Biochemist: The target is a trafficking protein particle complex subunit from Oomycota: MIYNLYIFNRAGACLLYEEWNRSSDAMTLSDAEEEKRLMFGLIFSLKEFLRKMAPTASTTSSQSLKTFKTDTYTCHHLETASGLRFILTSDNNTGDLQDVLQHLYGNLYVELVTKNPVHDAKSTKPIKCKLFRHSVRQYMESLPCFR

The starting minibinder is: MKFKSAEEAEKAIEAAMKDPEAMRKLWEKLGIDPGGLFKSEKGMELIRQILRKYKDEVAEYLLNN

Co-folded model of the target and the binder:
Amino acid sequence: MIYNLYIFNRAGACLLYEEWNRSSDAMTLSDAEEEKRLMFGLIFSLKEFLRKMAPTASTTSSQSLKTFKTDTYTCHHLETASGLRFILTSDNNTGDLQDVLQHLYGNLYVELVTKNPVHDAKSTKPIKCKLFRHSVRQYMESLPCFR
Amino acid sequence: MKFKSAEEAEKAIEAAMKDPEAMRKLWEKLGIDPGGLFKSEKGMELIRQILRKYKDEVAEYLLNN
């Protein structure tokens, strides 16, 4: 079961937040703004932690953080070359979602948002493109693991 | 300040799991920005899960630094 989608810019502004399903209340907040702060903080702290604790030769330090399992959910993370962060949350039984994240970025975000002539890459405002938002929902609902 | 054994480092980690102030001091010693997670109990629980997952790496860091 896939729970939420977050898109952050490099500075931590949430450009998109979608909640499709709810995880166990043990790790879920009642406030969407608190959810965004905790998710960004988690990913930021994890990246700093892995950089510091892991020797370059024995870790994936040349690779982005991809997954982190909590007791109640799994975070799936993609960082783009421009510093955007795409994060999907799922139950601990859903498996790898990296191909899903690549599709959301390369096939939907790049094509529908980045290539739009009015797109402002430095904006901290939520993504307004309705076609992008609808295409994301349609794609996610088509996945066997979504439910 | 410097730990003499893995057992001593593991005991410091276990103490941090139980005491938020010890956890803050541990994170300061590690020199890692907690990303605002110390602001709430839910954030602190995420910090505990990070530390639990990477306990051996933290212990090794504490012995060598």
């Amino acid at each position: 079961m896939i729970y939420n989608l977050y898109i952050f810019n490099r500075a931590g502004a949430c450009l998109l937040y979608e909640e499709w399903n709810r995880s166990s209340d043990a790790m879920t907040l009642s406030d969407a703004e608190e959810e965004k702060r905790l998710m960004f903080g988690l990913i930021f702290s994890l990246k700093e932690f892995l950089r510091k604790m892991a020797p370059t030769a024995s870790t994936t330090s040349s690779q982005s953080l991809k997954t982190f399992k909590t007791d109640t959910y799994t975070c799936h993370h993609l960082e783009t070359a421009s510093g955007l962060r795409f994060i999907l949350t799922s139950d601990n039984n859903t498996g790898d979602l990296q191909d899903v994240l690549q599709h959301l970025y390369g096939n939907l975000y790049v094509e529908l948002v980045t290539k739009n002539p009015v797109h402002d890459a430095k904006s901290t405002k939520p993504i307004k493109c309705k076609l992008f938002r609808h295409s994301v929902r349609q794609y996610m609902e088509s996945l066997p693991c979504f439910r | 300040m410097k730990f003499k054994s893995a057992e001593e480092a593991e005991k410091a980690i276990e103490a941090a799991m139980k005491d938020p102030e010890a956890m803050r001091k541990l994170w300061e010693k590690l020199g890692i920005d907690p990303g605002g997670l110390f602001k709430s109990e839910k954030g602190m629980e995420l910090i505990r899960q990070i530390l639990r997952k990477y306990k051996d790496e933290v212990a090794e860091y504490l012995l060598n630094n």

Every structure and every verdict on binding here comes from computation, not experiment.

The first mutant is L30I+E41P+L46Y. Binder L30 touches target M53 and makes a backbone hydrogen bond to K52, E41 has no steady partner, and L46 meets target L38 and L42. How does affinity respond?

Structural biologist: Predicted affinity decreases. Y46 adds target M27 and a hydrogen bond to Y73, but I30 only grazes the target, P41 stays unengaged, and binder Q49 loses target D71. The losses may outweigh the gains. The starting design remains our template.

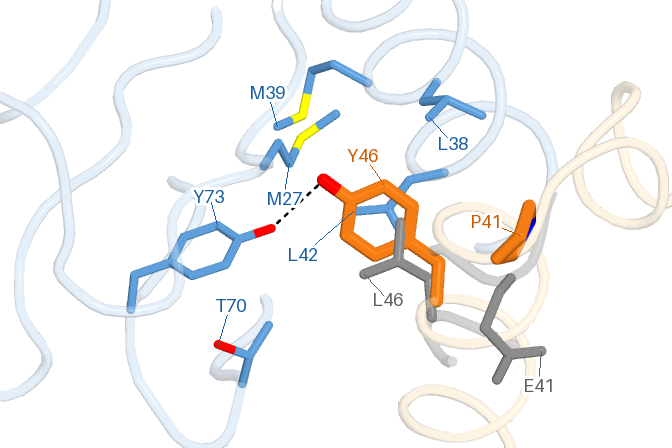
L46Y and E41P near target M27, L38, L42 and Y73, with old side chains gray, new ones orange and target residues blue. Throughout, dashed lines are the polar contacts of just the one model drawn; some don't hold up in repeat predictions, and the text doesn't count them.

Biochemist: Is L30I+D33K+V58Y stronger or weaker than the template? Binder L30 meets target K52 and M53, loop residue D33 touches F44, and V58 touches F49.

Structural biologist: Much weaker, by prediction, with no reliable binding mode. Tyrosine might crowd target F49, but the swaps cannot be separated.

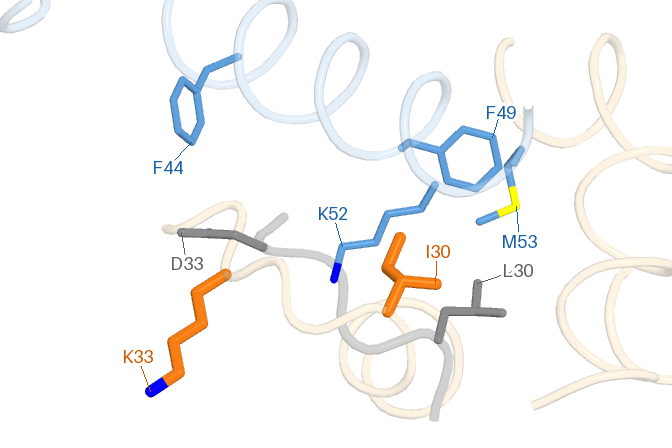
L30I and D33K near target F44, F49, K52 and M53.

Biochemist: Rate D33N+Q49Y+V58W. Binder D33 and V58 meet target F44 and F49, while Q49 touches T70 and hydrogen-bonds to the D71 backbone.

Structural biologist: Strongly negative, most likely. The model finds no convincing placement. Both mutants with an aromatic at binder position 58 fare badly, hinting at limited room.

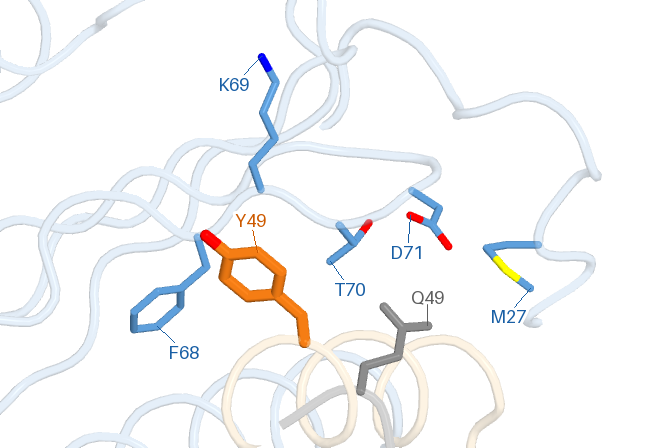
Q49Y near target F68, T70 and D71.

Biochemist: Does I32K+Q49K+I50V tend to improve or spoil binding? Binder I32 lies against target E48, F49 and K52, Q49 against T70 and D71, and I50 against L42, L46, F49 and F68.

Structural biologist: It spoils predicted binding badly, leaving the arrangement uncertain. Lysine adds charge beside target F49 and valine is smaller than isoleucine, so hydrophobic packing plausibly suffers.

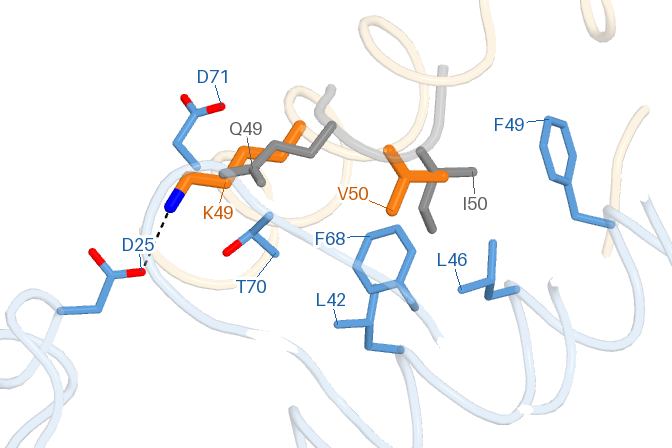
I50V and Q49K near target L42, L46, F49, F68 and D71.

Biochemist: Would L30F+I32Q+Y61L be worth keeping? Binder L30 and Y61 both meet target K52 and M53, and I32 covers E48, F49 and K52.

Structural biologist: No, predicted binding declines sharply, without a trustworthy complex. Polar glutamine may cover target F49 poorly, though either other swap could contribute.

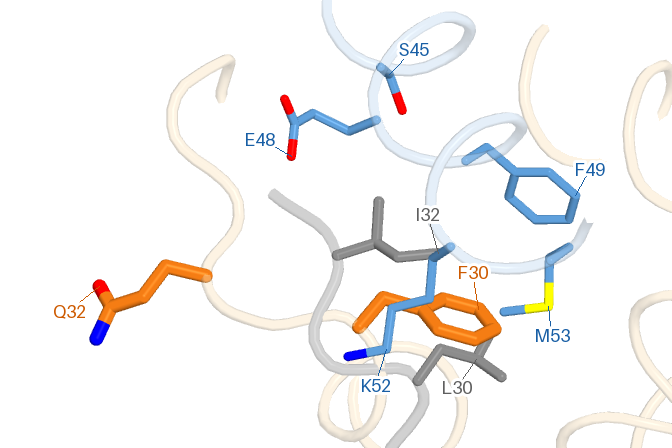
L30F and I32Q, laid onto the template's pose, near target E48, F49, K52 and M53.

Biochemist: What does P34Y+K42I+I50Y do to affinity? Binder P34 brushes target G41 and S45, K42 touches L29 and L38, and I50 sits among L42, L46, F49 and F68.

Structural biologist: Predicted affinity falls steeply, and the binder has no clear seat. Tyrosine may be too large and polar for the hydrophobic patch that I50 occupies.

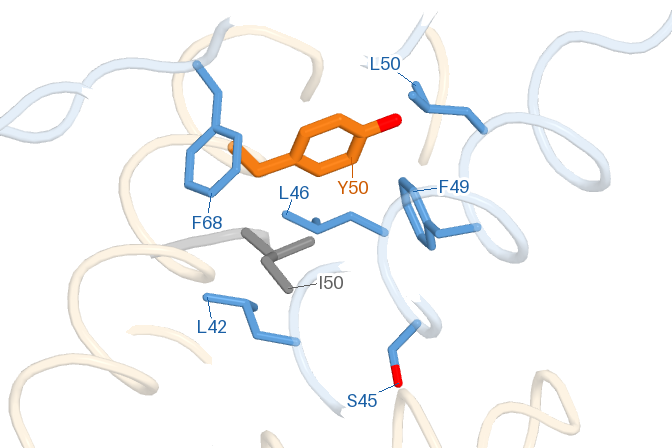
I50Y near target L42, L46, F49 and F68.

Biochemist: Is L30I+L46Y+K53V stronger or weaker? Binder L30 meets target K52 and M53, L46 meets L38 and L42, and K53 rests on F68.

Structural biologist: Stronger in the prediction, so it becomes the template. I30 keeps the backbone bond to target K52, Y46 adds M39, and V53 touches F68 and T70. Binder Q49 now hydrogen-bonds to target Y73, and binder E45 no longer sits near the like-charged D71. Valine plausibly suits the aromatic F68. The first mutant also carries L30I+L46Y, so having K53V in place of E41P makes the difference.

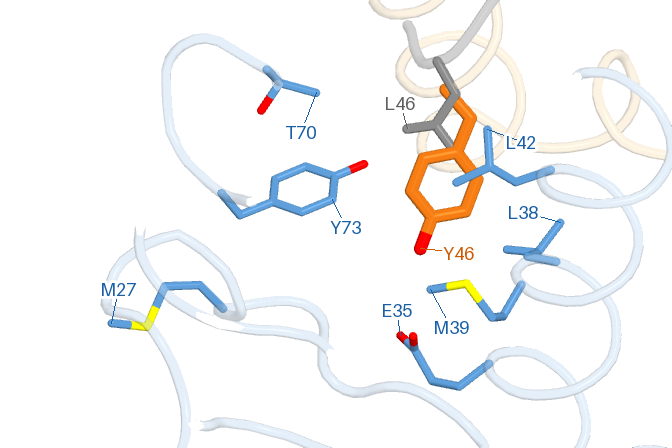
L46Y near target L38, M39, L42 and Y73.

Biochemist: How would you rate I32Y+K42I+Q49L? Binder I32 covers target E48, F49 and K52. K42 now touches L38 and forms a salt bridge with E35, and Q49 meets F68, T70 and Y73.

Structural biologist: Very negative, most likely, with no dependable docking. Isoleucine cannot make the salt bridge, nor leucine the hydrogen bond to target Y73, so lost polar pairing may contribute.

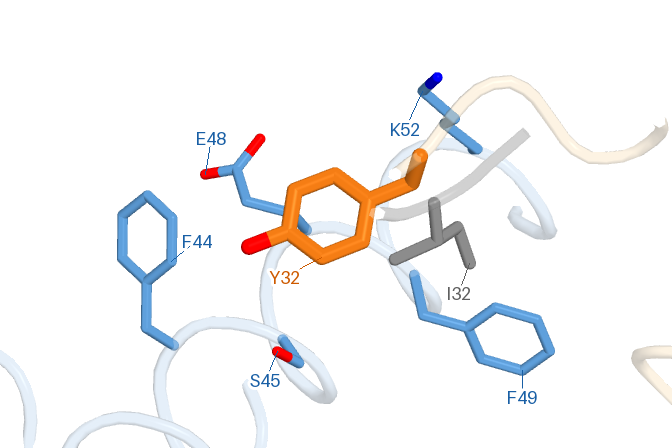
I32Y near target E48, F49 and K52.

Biochemist: Does K42M+I50R+Y61R help or harm? Binder K42 pairs with target E35, I50 touches L42, L46 and F49, and Y61 touches K52 and M53.

Structural biologist: It greatly harms predicted binding, and the placement is unresolved. R50 would put a charge on a hydrophobic surface, R61 would approach the positive target K52, and M42 cannot pair with E35. Any could matter.

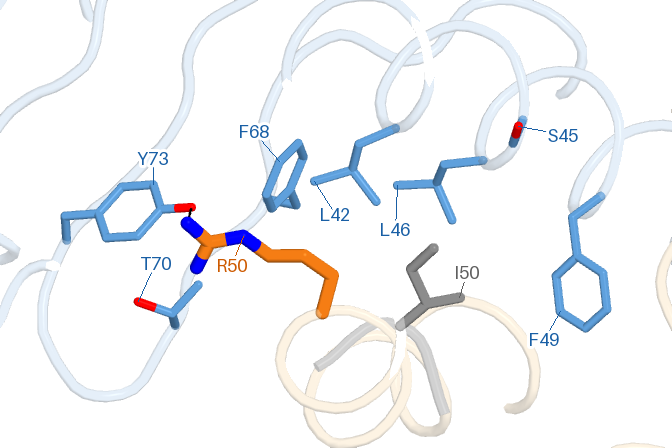
I50R near target L42, L46, F49 and F68.

Biochemist: Would E41P+I47L+Y61F be worth adopting? Binder E41 and I47 have no steady partners, and Y61 meets target K52 and M53.

Structural biologist: Yes, predicted binding improves, and all these swaps enter the template. P41 touches target M27, F61 keeps M53, and L47 remains unengaged. Binder S40 gains target L38, while I30 loses its bond to K52. Proline may steady the start of the third helix, but it also appears in the weaker first mutant, and no swap is isolated.

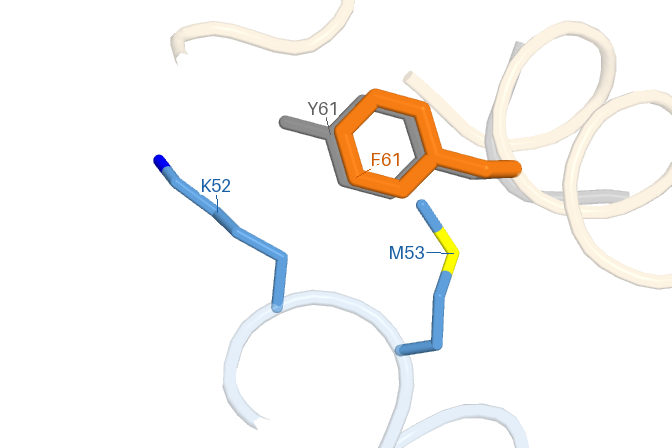
Y61F near target K52 and M53.

Biochemist: How does I30L+P41K+Y46L affect affinity? Binder I30 skims target K52 and M53, P41 touches M27, and Y46 spans L38, M39 and L42.

Structural biologist: Predicted affinity drops greatly. L30 gains target F49 and the backbone bond to K52, but K41 has no steady partner and L46 touches only Y73. Binder S40 loses target L38, and K42 loses packing with M27. That end of the helix seems less well anchored.

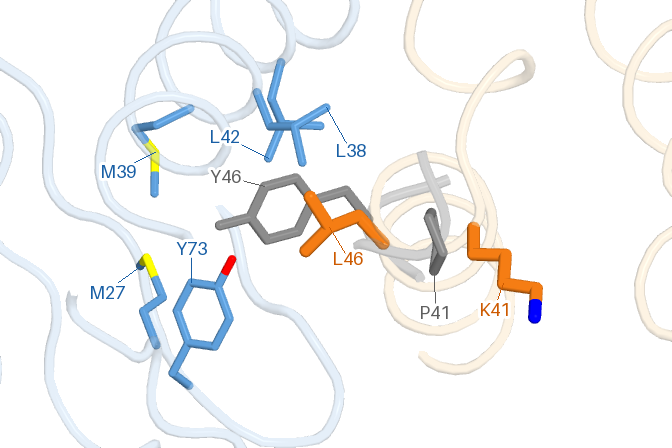
Y46L and P41K near target M27, L38, M39, L42 and Y73.

Biochemist: Is P34F+K42E+Y46R stronger or weaker? Binder P34 grazes target S45, and Y46 spans L38, M39 and L42. K42 touches M27, L29 and L38, bonding to the M27 backbone and E35.

Structural biologist: Far weaker, as modelled. F34 reaches target L42 and S45. E42 keeps the packing but neither bond, and R46 takes over the E35 salt bridge while giving up M39 and L42. Moving the positive charge apparently does not compensate.

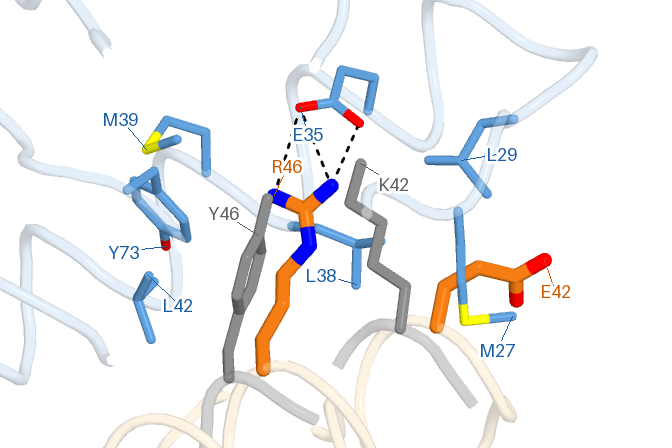
K42E and Y46R near target M27, E35, L38, M39 and L42.

Biochemist: Rate I32N+R52Y+Y54N. Binder I32 covers target E48, F49 and K52, R52 just reaches D71, and Y54 lies on F49, L50 and F68.

Structural biologist: Heavily negative, most likely. N32 and Y52 have no steady partners, and N54 retains only target F49. Small, polar asparagines probably leave this hydrophobic surface poorly covered.

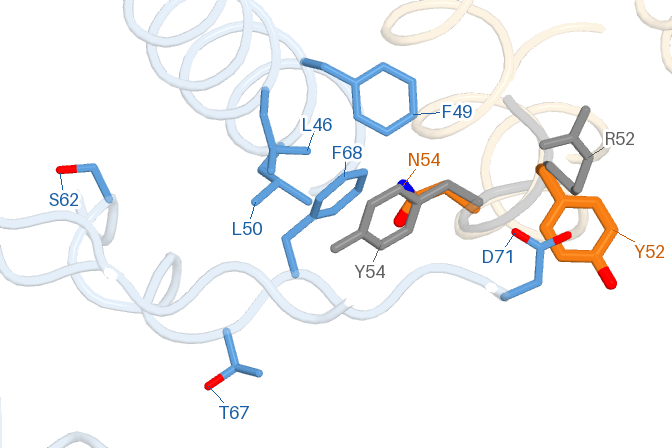
Y54N and R52Y near target F49, L50, F68 and D71.

Biochemist: Does L37N+K42Y+E57D improve or spoil binding? Binder L37 touches target L38 and G41, K42 bonds to M27 and E35, and E57 rests on M53.

Structural biologist: It spoils predicted binding severely, with no credible complex. Losing leucine's nonpolar surface or lysine's charge could explain it.

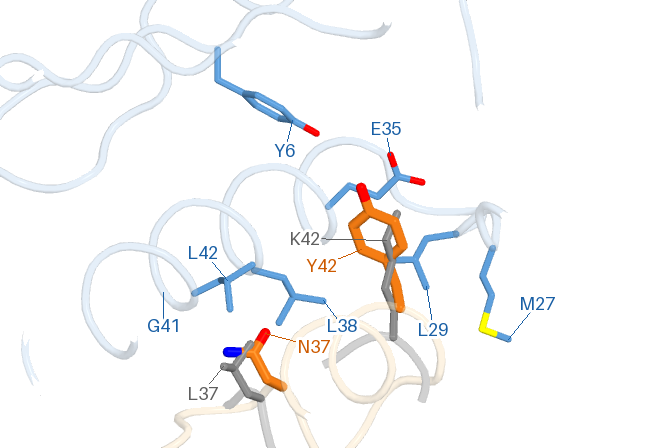
K42Y and L37N near target M27, E35, L38 and G41.

Biochemist: Would you keep I30L+L37H+E60I? Binder I30 skims target K52 and M53, L37 meets L38 and G41, and E60 has no steady partner.

Structural biologist: No, predicted binding declines greatly. H37 keeps those neighbours and hydrogen-bonds to the target L38 backbone, L30 gains F49, and I60 grazes T56. Binder W27, S40 and V53 lose target F49, L38 and T70, respectively. The local contacts don't explain so large a drop.

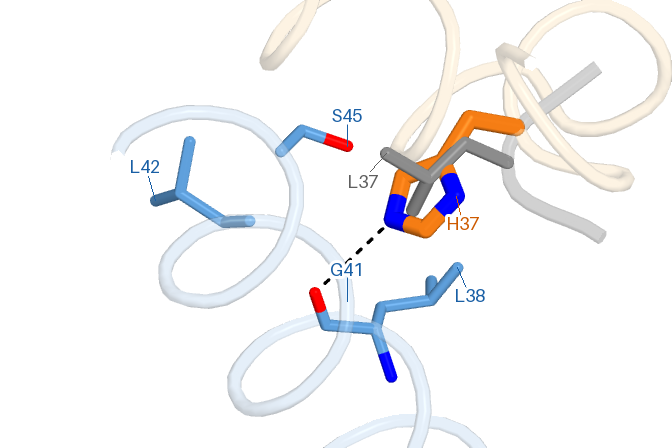
L37H near target L38, G41 and L42.

Biochemist: What is the effect of G31E+I32S+P41R? Binder G31 brushes target K52, I32 covers E48, F49 and K52, and P41 touches M27.

Structural biologist: Predicted affinity decreases sharply, and the binding mode is unclear. Serine offers little hydrophobic cover, and replacing glycine and proline may alter the backbone.

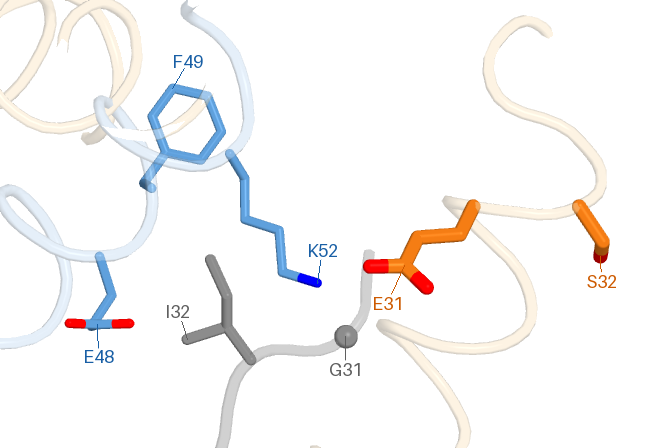
I32S and G31E, laid onto the template's pose, near target E48, F49 and K52.

Biochemist: Is P41E+Y46L+F61Y stronger or weaker? Binder P41 touches target M27, Y46 spans L38, M39 and L42, and F61 meets M53.

Structural biologist: Predicted to be much weaker. Y61 regains target K52, but E41 is unengaged, L46 misses M39, and binder K42 loses L29 and its bond to M27. Both mutants removing P41 and Y46 together fall far, suggesting that the pair helps seat this region.

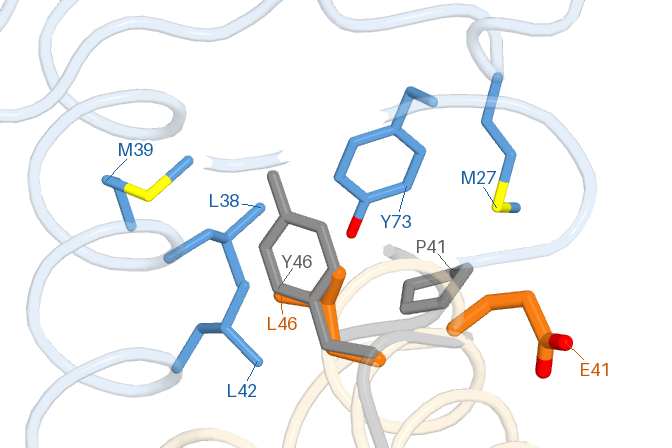
Y46L and P41E near target M27, L38, M39 and L42.

Biochemist: How do you rate P34I+K42R+F61L? Binder P34 grazes target S45, K42 bonds to M27 and E35, and F61 meets M53.

Structural biologist: Strongly negative, most likely. I34 still only grazes target S45, and L61 trades M53 for F49 and K52. R42 keeps the E35 salt bridge but loses L29 and the M27 backbone bond, so positive charge alone may not suffice.

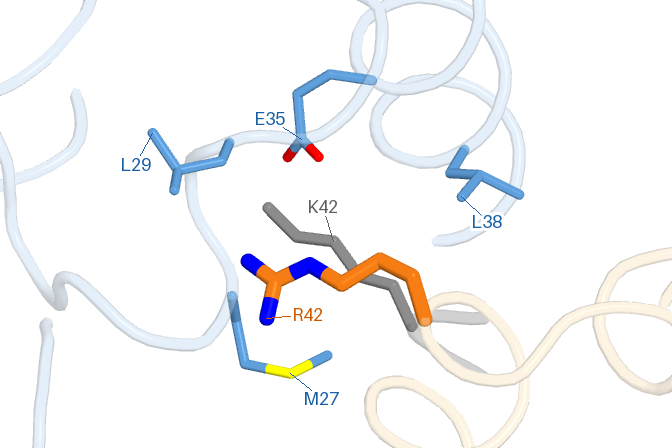
K42R near target M27, L29, E35 and L38.

Biochemist: Which design is best overall?

Structural biologist: The template carrying L30I+E41P+L46Y+I47L+K53V+Y61F, whose confidently modelled interface is predicted to bind far better than the start: MKFKSAEEAEKAIEAAMKDPEAMRKLWEKIGIDPGGLFKSPKGMEYLRQILRVYKDEVAEFLLNN

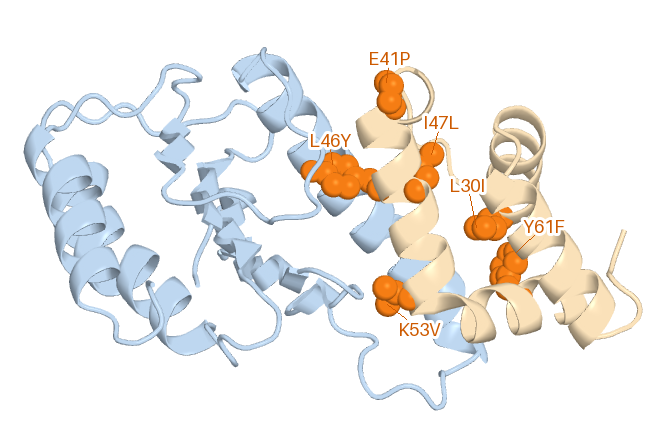
The final complex, with the target pale blue, the binder pale orange and side chains that differ from the start as orange spheres.

Biochemist: What does this target want from a binder?

Structural biologist: The predictions favor broad hydrophobic cover. Binder W27, I32, I50, Y54 and V58 surround target F49, with I50 also reaching L42, L46 and F68. Small, nonpolar V53 meets target F68, and aromatic F61 meets M53. At the other end, binder L37, P41 and Y46 cover the target's M27, L38, M39 and L42 between them.

They also favor well-placed polar groups: lysine at binder position 42 for target E35 and the M27 backbone, and glutamine at 49 for target Y73.

They disfavor replacing binder I32, K42 or I50, putting polar residues at 37 or 54, and putting bulky aromatics at 58. Because the swaps always come in groups, these preferences are inferences about individual positions.